The target, a bacterial DNA damage-inducible protein of the SOS regulon: MAVVTKYVVVREGIEKMTFTSKKEADAYDKMLDIADNLAPFLAESELEIDEVTCEKLSFYLAQHKELLLNLLKGVVPQKPETTEVKKTSKKAEAKNVGTKK

The starting design, a 76-residue minibinder: SPRARRRARRRAGRRLKRRIKRRIRRAVRGQPPKIRRFGRKAARRIEEIDDEDEELIKVLAVVAFIIIAIAARANN

Here is the predicted structure of the unmutated complex.
């Protein structure tokens, strides 16, 4: 006997997607939330994008948020000051390492 | 501690918002009024995002910068 747990993402009463992991369902729900926030940006731009294209583009960008975040690294310089010393940061975190703020 | 982590995320989010707002202002400097108005609206929308939701803040910021860049080229 197999017990399957399902997590259904519902928007406006419509089942959009079903997952077996809450984490995946929450990620999908977040992606939809991102798309909803992106649509106004696109609609208010000087690009004169029609409503259907705005919706499709908002969904596409939200689906590919990791690419956008990688682009942000190029737009906002990563702090290169200590990128070479990354292997030591984990264990000292419990002792306020780097708290010179 | 979950509470301490939440507070840390909120502080990080507030710092990120301030930096993004400054970058948006610089990106729209010298642009036509419509583009500057978009920059103000984008900053307002980003400010309204929960401080601990860094992912949403970052995504909207990137898209805002892309839109500003595209719009600026279309007006040149």
């Amino acid at each position: 006997m197999a017990v399957v747990t399902k997590y259904v993402v519902v928007r406006e009463g419509i089942e959009k997607m079903t997952f077996t992991s809450k984490k995946e369902a929450d990620a999908y729900d977040k992606m939809l939330d991102i798309a909803d926030n992106l649509a106004p940006f696109l609609a208010e731009s000087e690009l004169e994008i029609d409503e259907v294209t705005c919706e499709k583009l908002s969904f596409y960008l939200a689906q590919h948020k990791e690419l956008l975040l990688n682009l942000l690294k190029g737009v906002v310089p990563q702090k290169p000051e200590t990128t070479e010393v990354k292997k030591t940061s984990k264990k000292a975190e419990a002792k306020n390492v780097g708290t010179k703020k | 501690s979950p509470r301490a982590r939440r507070r840390a995320r909120r502080r990080a989010g507030r710092r990120l918002k301030r930096r993004i707002k400054r970058r948006i202002r610089r990106a729209v400097r010298g642009q036509p009024p419509k583009i500057r108005r978009f920059g103000r609206k984008a900053a307002r929308r980003i400010e309204e995002i929960d401080d601990e939701d860094e992912e949403l803040i970052k995504v909207l910021a990137v898209v805002a910068f892309i839109i500003i860049a595209i719009a600026a080229r279309a007006n040149n």

The target site comprised helical residues, including the nonpolar I34, L38, F41, L68, L69 and L72, and a loop at S45 to L47. Binder helix 3 ran along this surface, while helix 2 met target P40, F41, E44 and E46. All structures and outcomes here were computed, and none was checked by experiment.

Trial 1 took the starting design as the reference and made A64→V and I67→L in helix 3. Both original residues touched target F41, and I67 also met target L42 and S45. The variant was predicted to bind less tightly than the reference. No reliable pose emerged, and either substitution may have spoiled the fit around target F41.

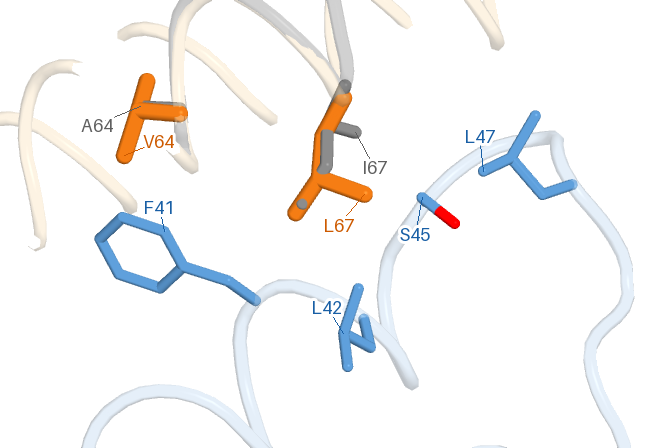
A64→V and I67→L laid onto the reference pose by target F41, L42 and S45, with old side chains gray, new ones orange and target residues blue. Dashes in these pictures mark polar contacts in a single prediction; only those that persist from model to model count as bonds in the text.

Trial 2 made V59→I and F65→L in helix 3. V59 lay against target I34, L38 and L69, while F65 had no steady partner. One would expect the variant to bind about as tightly as the reference, which was retained. I59 added target K65, L65 reached target V75, and binder R23 met target V76, but the extra contacts brought no evident benefit.

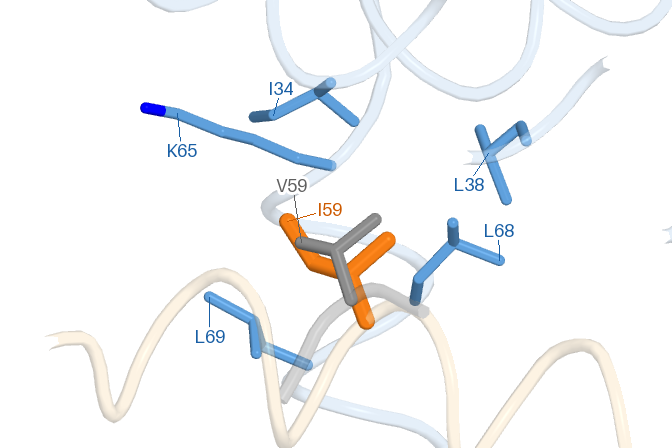
V59→I among target I34, L38, K65 and L69.

Trial 3 made L60→F in helix 3, where leucine touched target N37 and F41. The substitution was predicted to leave the binder less able to bind. The complex could not be placed confidently, perhaps because the ring was too bulky.

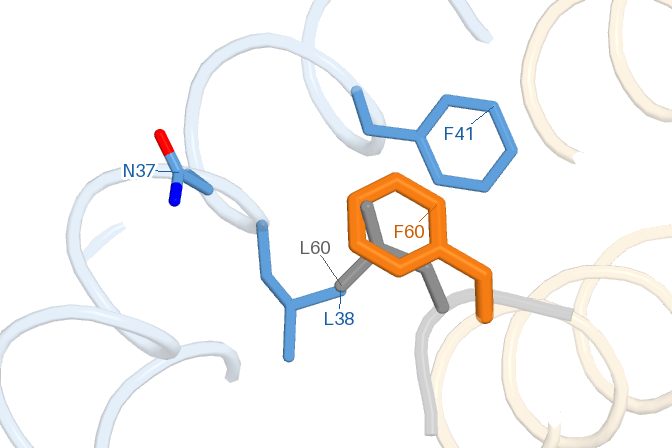
L60→F beside target N37, L38 and F41.

Trial 4 combined K41→I in helix 2 with E55→D in helix 3. K41 grazed target E44, and E55 formed a salt bridge with target K65. With these substitutions in the binder, predicted affinity fell. The pose was uncertain. Aspartate may be too short for the bridge, though it was not tested alone.

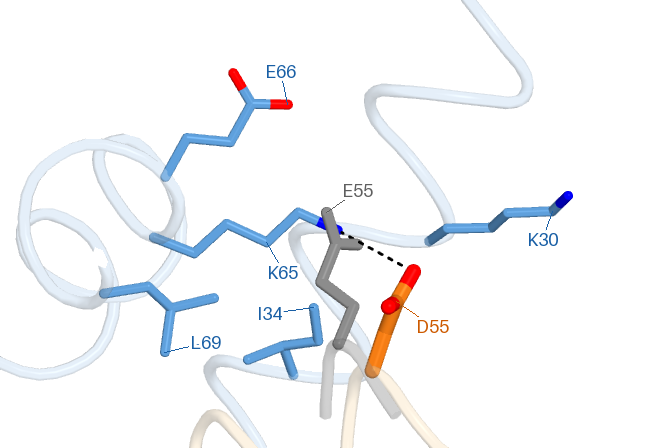
E55→D near target K30, K65 and E66.

Trial 5 made I70→R late in helix 3, where isoleucine rested on target L47. The variant was modelled as binding less tightly than the reference. It had no dependable pose, plausibly because a charged group is a poor partner for leucine.

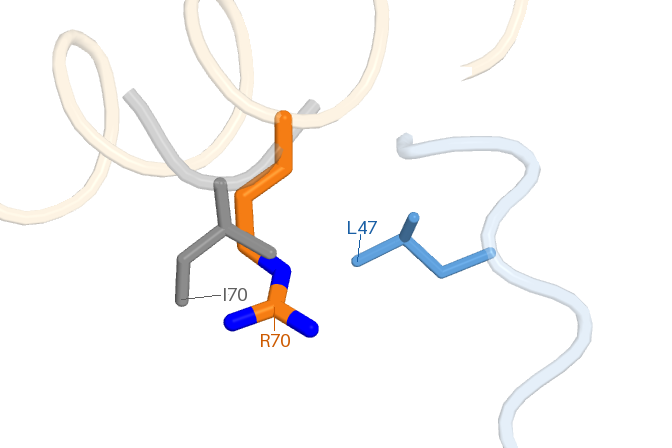
I70→R beside target L47.

Trial 6 paired I46→V in helix 2 with L56→E in helix 3. I46 brushed target F41, and L56 touched target I34 and N37. One would expect this variant to bind more weakly. Its contacts were unresolved, but a carboxylate may be unwelcome beside the target's nonpolar I34 and acidic D33.

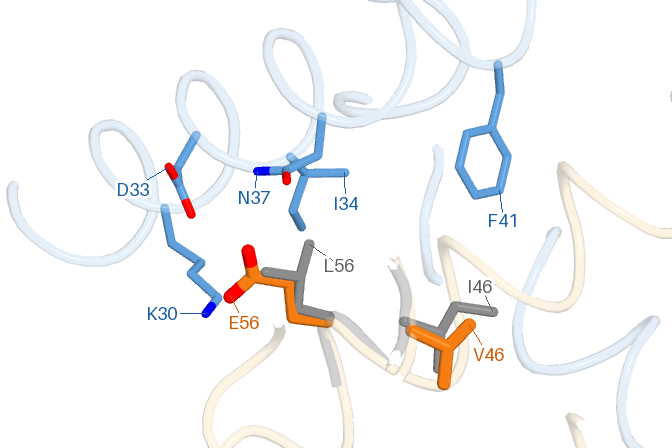
L56→E and I46→V laid onto the reference pose near target D33, I34, N37 and F41.

Trial 7 made A71→K in helix 3, where alanine touched target E46. The substitution was predicted to leave the binder better able to bind, and the variant became the reference. K71 formed a hydrogen bond to the backbone of target S45, suggesting that a longer side chain could engage more of the loop.

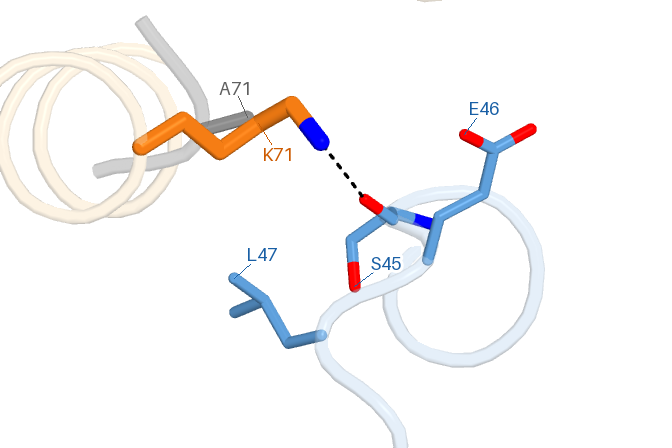
A71→K beside target S45, E46 and L47.

Trial 8 made L56→K, at the contact with target I34 and N37, and A64→L, against target F41. With both in place, computed affinity fell sharply. No trustworthy pose remained. As in trial 1, a larger residue at binder position 64 may have crowded target F41, although the new lysine could also have contributed.

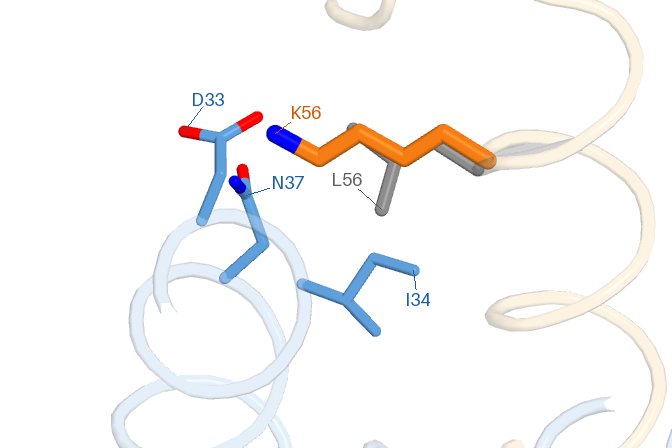
L56→K laid onto the reference pose near target D33, I34 and N37.

Trial 9 combined D53→Y, in the loop before helix 3, with F65→E. In this reference, D53 formed a salt bridge with target K30, and F65 touched target V75 and V76. The variant was predicted to bind far less tightly. Its placement was uncertain, and either losing the bridge or putting charge beside the valines could account for the drop.

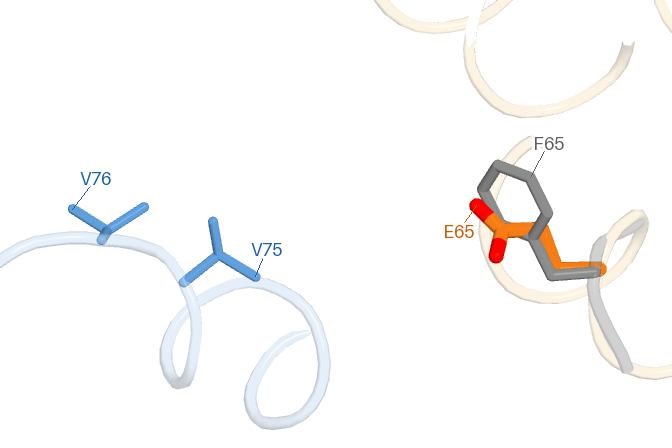
F65→E beside target V75 and V76.

Trial 10 made A42→W in helix 2, where alanine touched target F41, and D53→E, at the bridge to target K30. One would expect much weaker binding than with the reference. No clear pose emerged. Glutamate preserved the charge, so the bulk of tryptophan seemed the likelier cause, though it was not isolated.

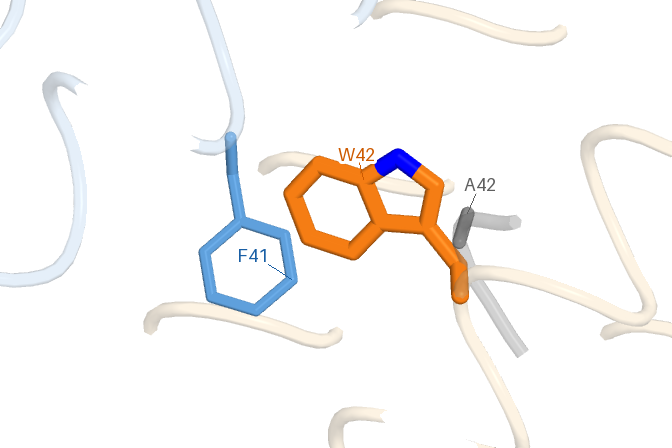
A42→W beside target F41.

Trial 11 paired A12→K in helix 1 with E55→K. A12 had no steady contact, while E55 bridged to target K65 and lay near target E66. The pair was predicted to leave the binder far less able to bind. The interface was unresolved, possibly because attraction to target K65 had turned into repulsion.

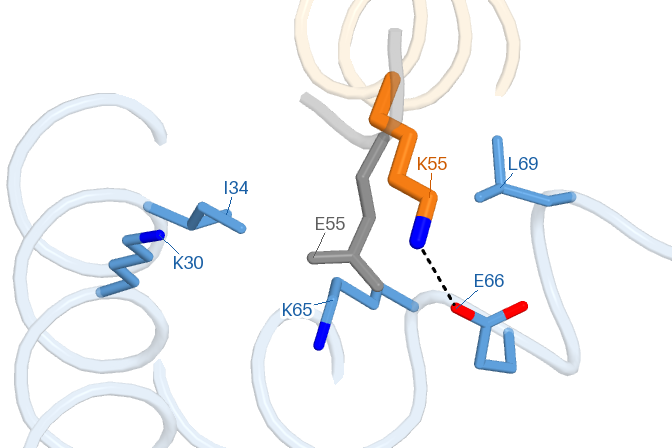
E55→K near target K30, K65 and E66.

Trial 12 made R23→M in helix 1 and V62→R in helix 3. R23 touched target V76 and P77, and V62 sat against target L68 and L72. When these went into the binder, predicted affinity dropped steeply. The pose was unreliable. Burying arginine among leucines would probably be costly, but the loss of R23 may also have mattered.

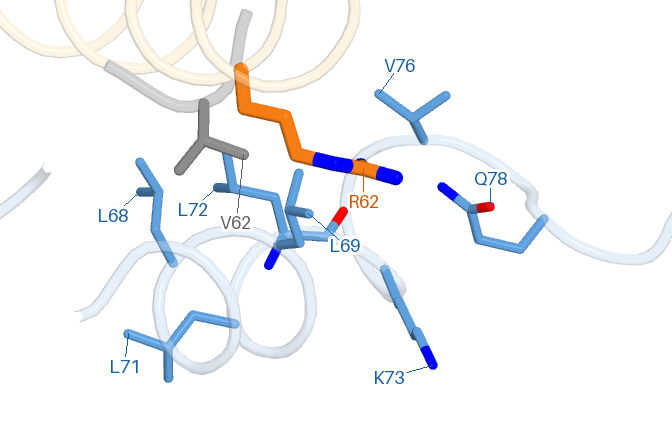
V62→R among target L68, L69, L71 and L72.

Trial 13 made V63→Y in helix 3, where valine met target L38 and F41. The variant was computed to bind far less tightly than the reference. It found no convincing pose, suggesting that the space suited to valine could not take a large ring with a polar tip.

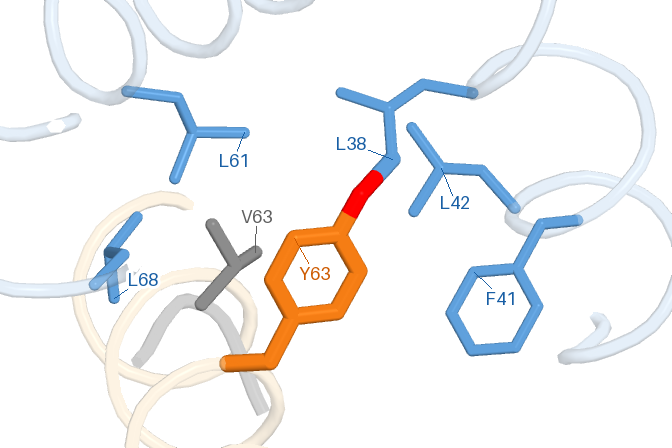
V63→Y among target L38, F41, L42 and L61.

Trial 14 combined L56→K with K58→E in helix 3. L56 touched target I34 and N37, and K58 lay along target L69 and L72. One would expect the variant to bind more weakly. K56 bridged to target D33 and kept target N37 but lost target I34, while E58 only grazed target L69. Binder F38, I46 and V59 gained contacts, but E55 lost its bridge to target K65. The gains apparently did not repay the losses.

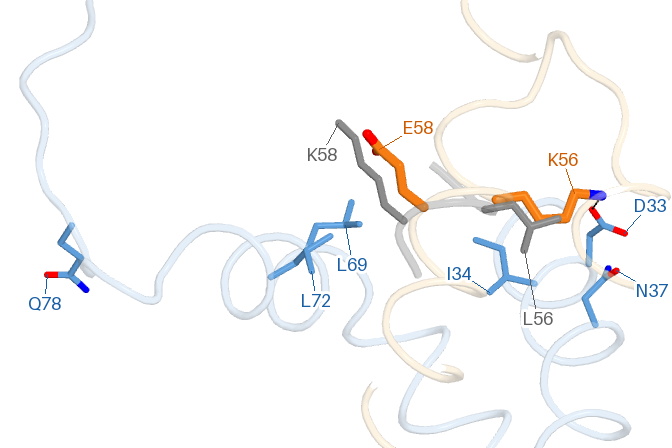
L56→K and K58→E near target D33, I34, N37, L69 and L72.

Trial 15 made A43→V and R45→F in helix 2. A43 had no steady partner, while R45 touched target P40 and F41 and bridged to target E44. The pair was predicted to leave the binder better able to bind, and both entered the reference. V43 made no stable contact, F45 lay against target P40, F41 and E44, and binder I70 lost target L47. An aromatic face may suit this patch better than a salt bridge, though neither substitution was tested alone.

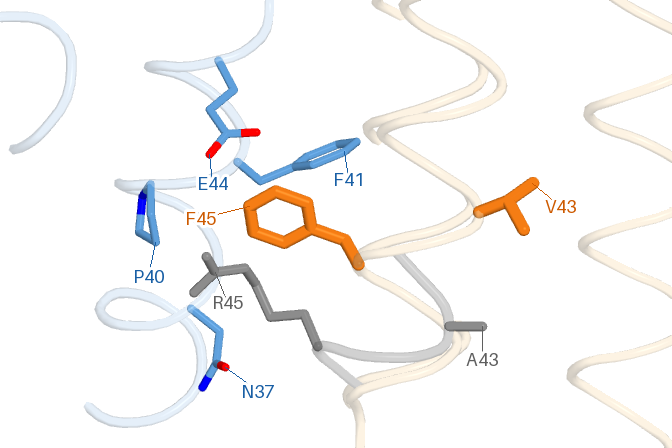
R45→F and A43→V with target P40, F41 and E44.

Trial 16 made A74→K near the end of helix 3, where alanine had no lasting target contact. With lysine there, predicted affinity roughly held, and the reference stayed. Binder V62 picked up target L71, but K74 found no steady partner, consistent with a position outside the interface.

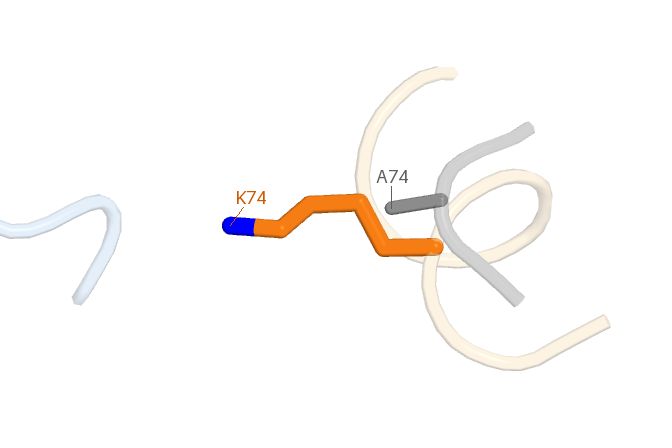
A74→K, with no target residue close enough to draw.

Trial 17 made K58→E and K71→L. K58 lay along target L69 and L72, while K71 hydrogen-bonded to the backbone of target S45 and touched target L47. The variant was predicted to bind more tightly and became the reference. E58 kept only target L69, and binder L71 rested on target E46 and L47. Binder K34 gained a hydrogen bond to the backbone of target E46, I70 regained target L47, and F45 lost target E44. A closer fit to the loop may explain the gain, but the substitutions were not separated.

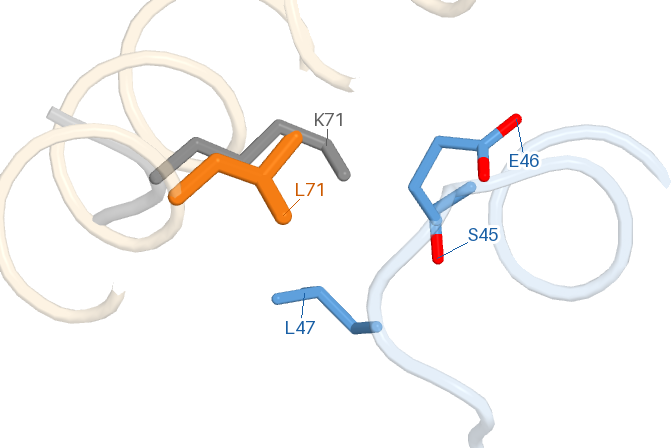
K71→L beside target S45, E46 and L47.

Trial 18 made R44→K and F45→I in helix 2. R44 had no steady contact, and F45 covered target P40 and F41. One would expect this variant to bind far more weakly. K44 remained unengaged, and I45 kept target F41 but lost target P40, while binder L60 added target L38. The ring's reach across the proline was probably the important loss.

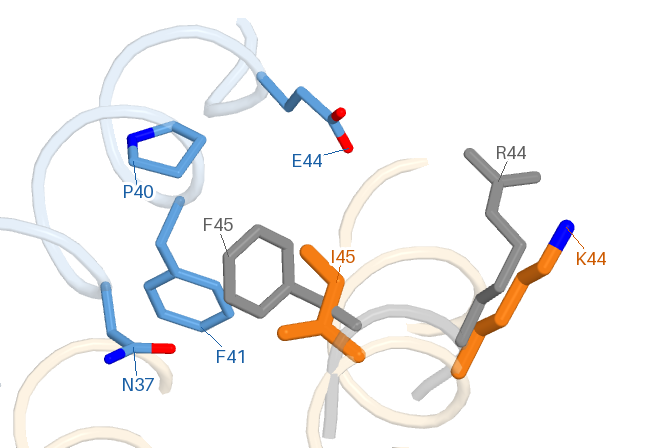
F45→I and R44→K with target P40, F41 and E44.

Trial 19 combined E55→Y with V62→F. E55 touched target K30 and bridged to target K65, and V62 met target L68 and L72. The pair was predicted to leave the binder much less able to bind. No pose could be trusted. A lost bridge, crowding at the leucines, or both may have been responsible.

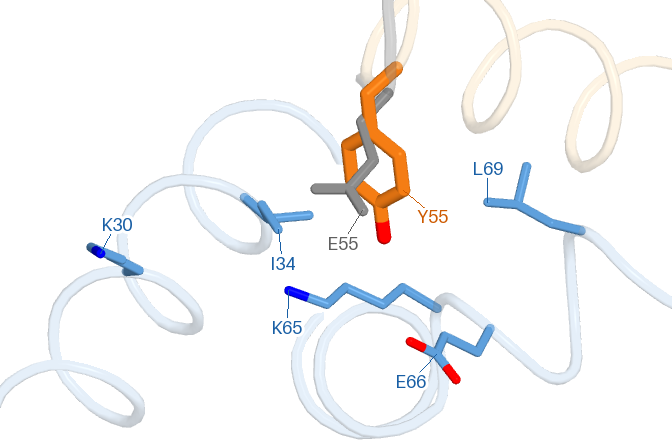
E55→Y near target K30, K65 and E66.

The best design came from trial 17. It carried A43→V, R45→F, K58→E and A71→L relative to the start, and was predicted to bind far more tightly.

Its sequence: SPRARRRARRRAGRRLKRRIKRRIRRAVRGQPPKIRRFGRKAVRFIEEIDDEDEELIEVLAVVAFIIIAILARANN

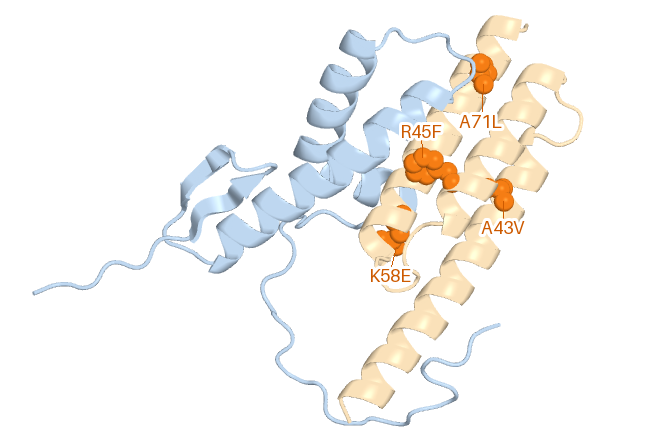
The whole final complex, with the target pale blue, the binder pale orange and side chains that differ from the start as orange spheres.

The predictions favored a closely fitted nonpolar face on binder helix 3: L56 against target I34, V59 against target L38 and L69, V62 against target L68 and L72, and L60, V63, A64 and I67 around target F41. On helix 2, they favored a small A42 and an aromatic F45 spanning target P40 and F41. At the target's loop, they preferred nonpolar binder I70 and L71 against target L47, with binder K34, R37 and K41 supplying polar contacts to target E46 in the best design. Acidic binder D53 and E55 paired with target K30 and K65.

Variants fared worse when they added bulk at binder positions 42, 60, 62, 63 or 64, put charge at 56, 62, 65 or 70, or replaced D53 or E55. That advice is firmest for positions 60, 63 and 70, where substitutions were tested alone.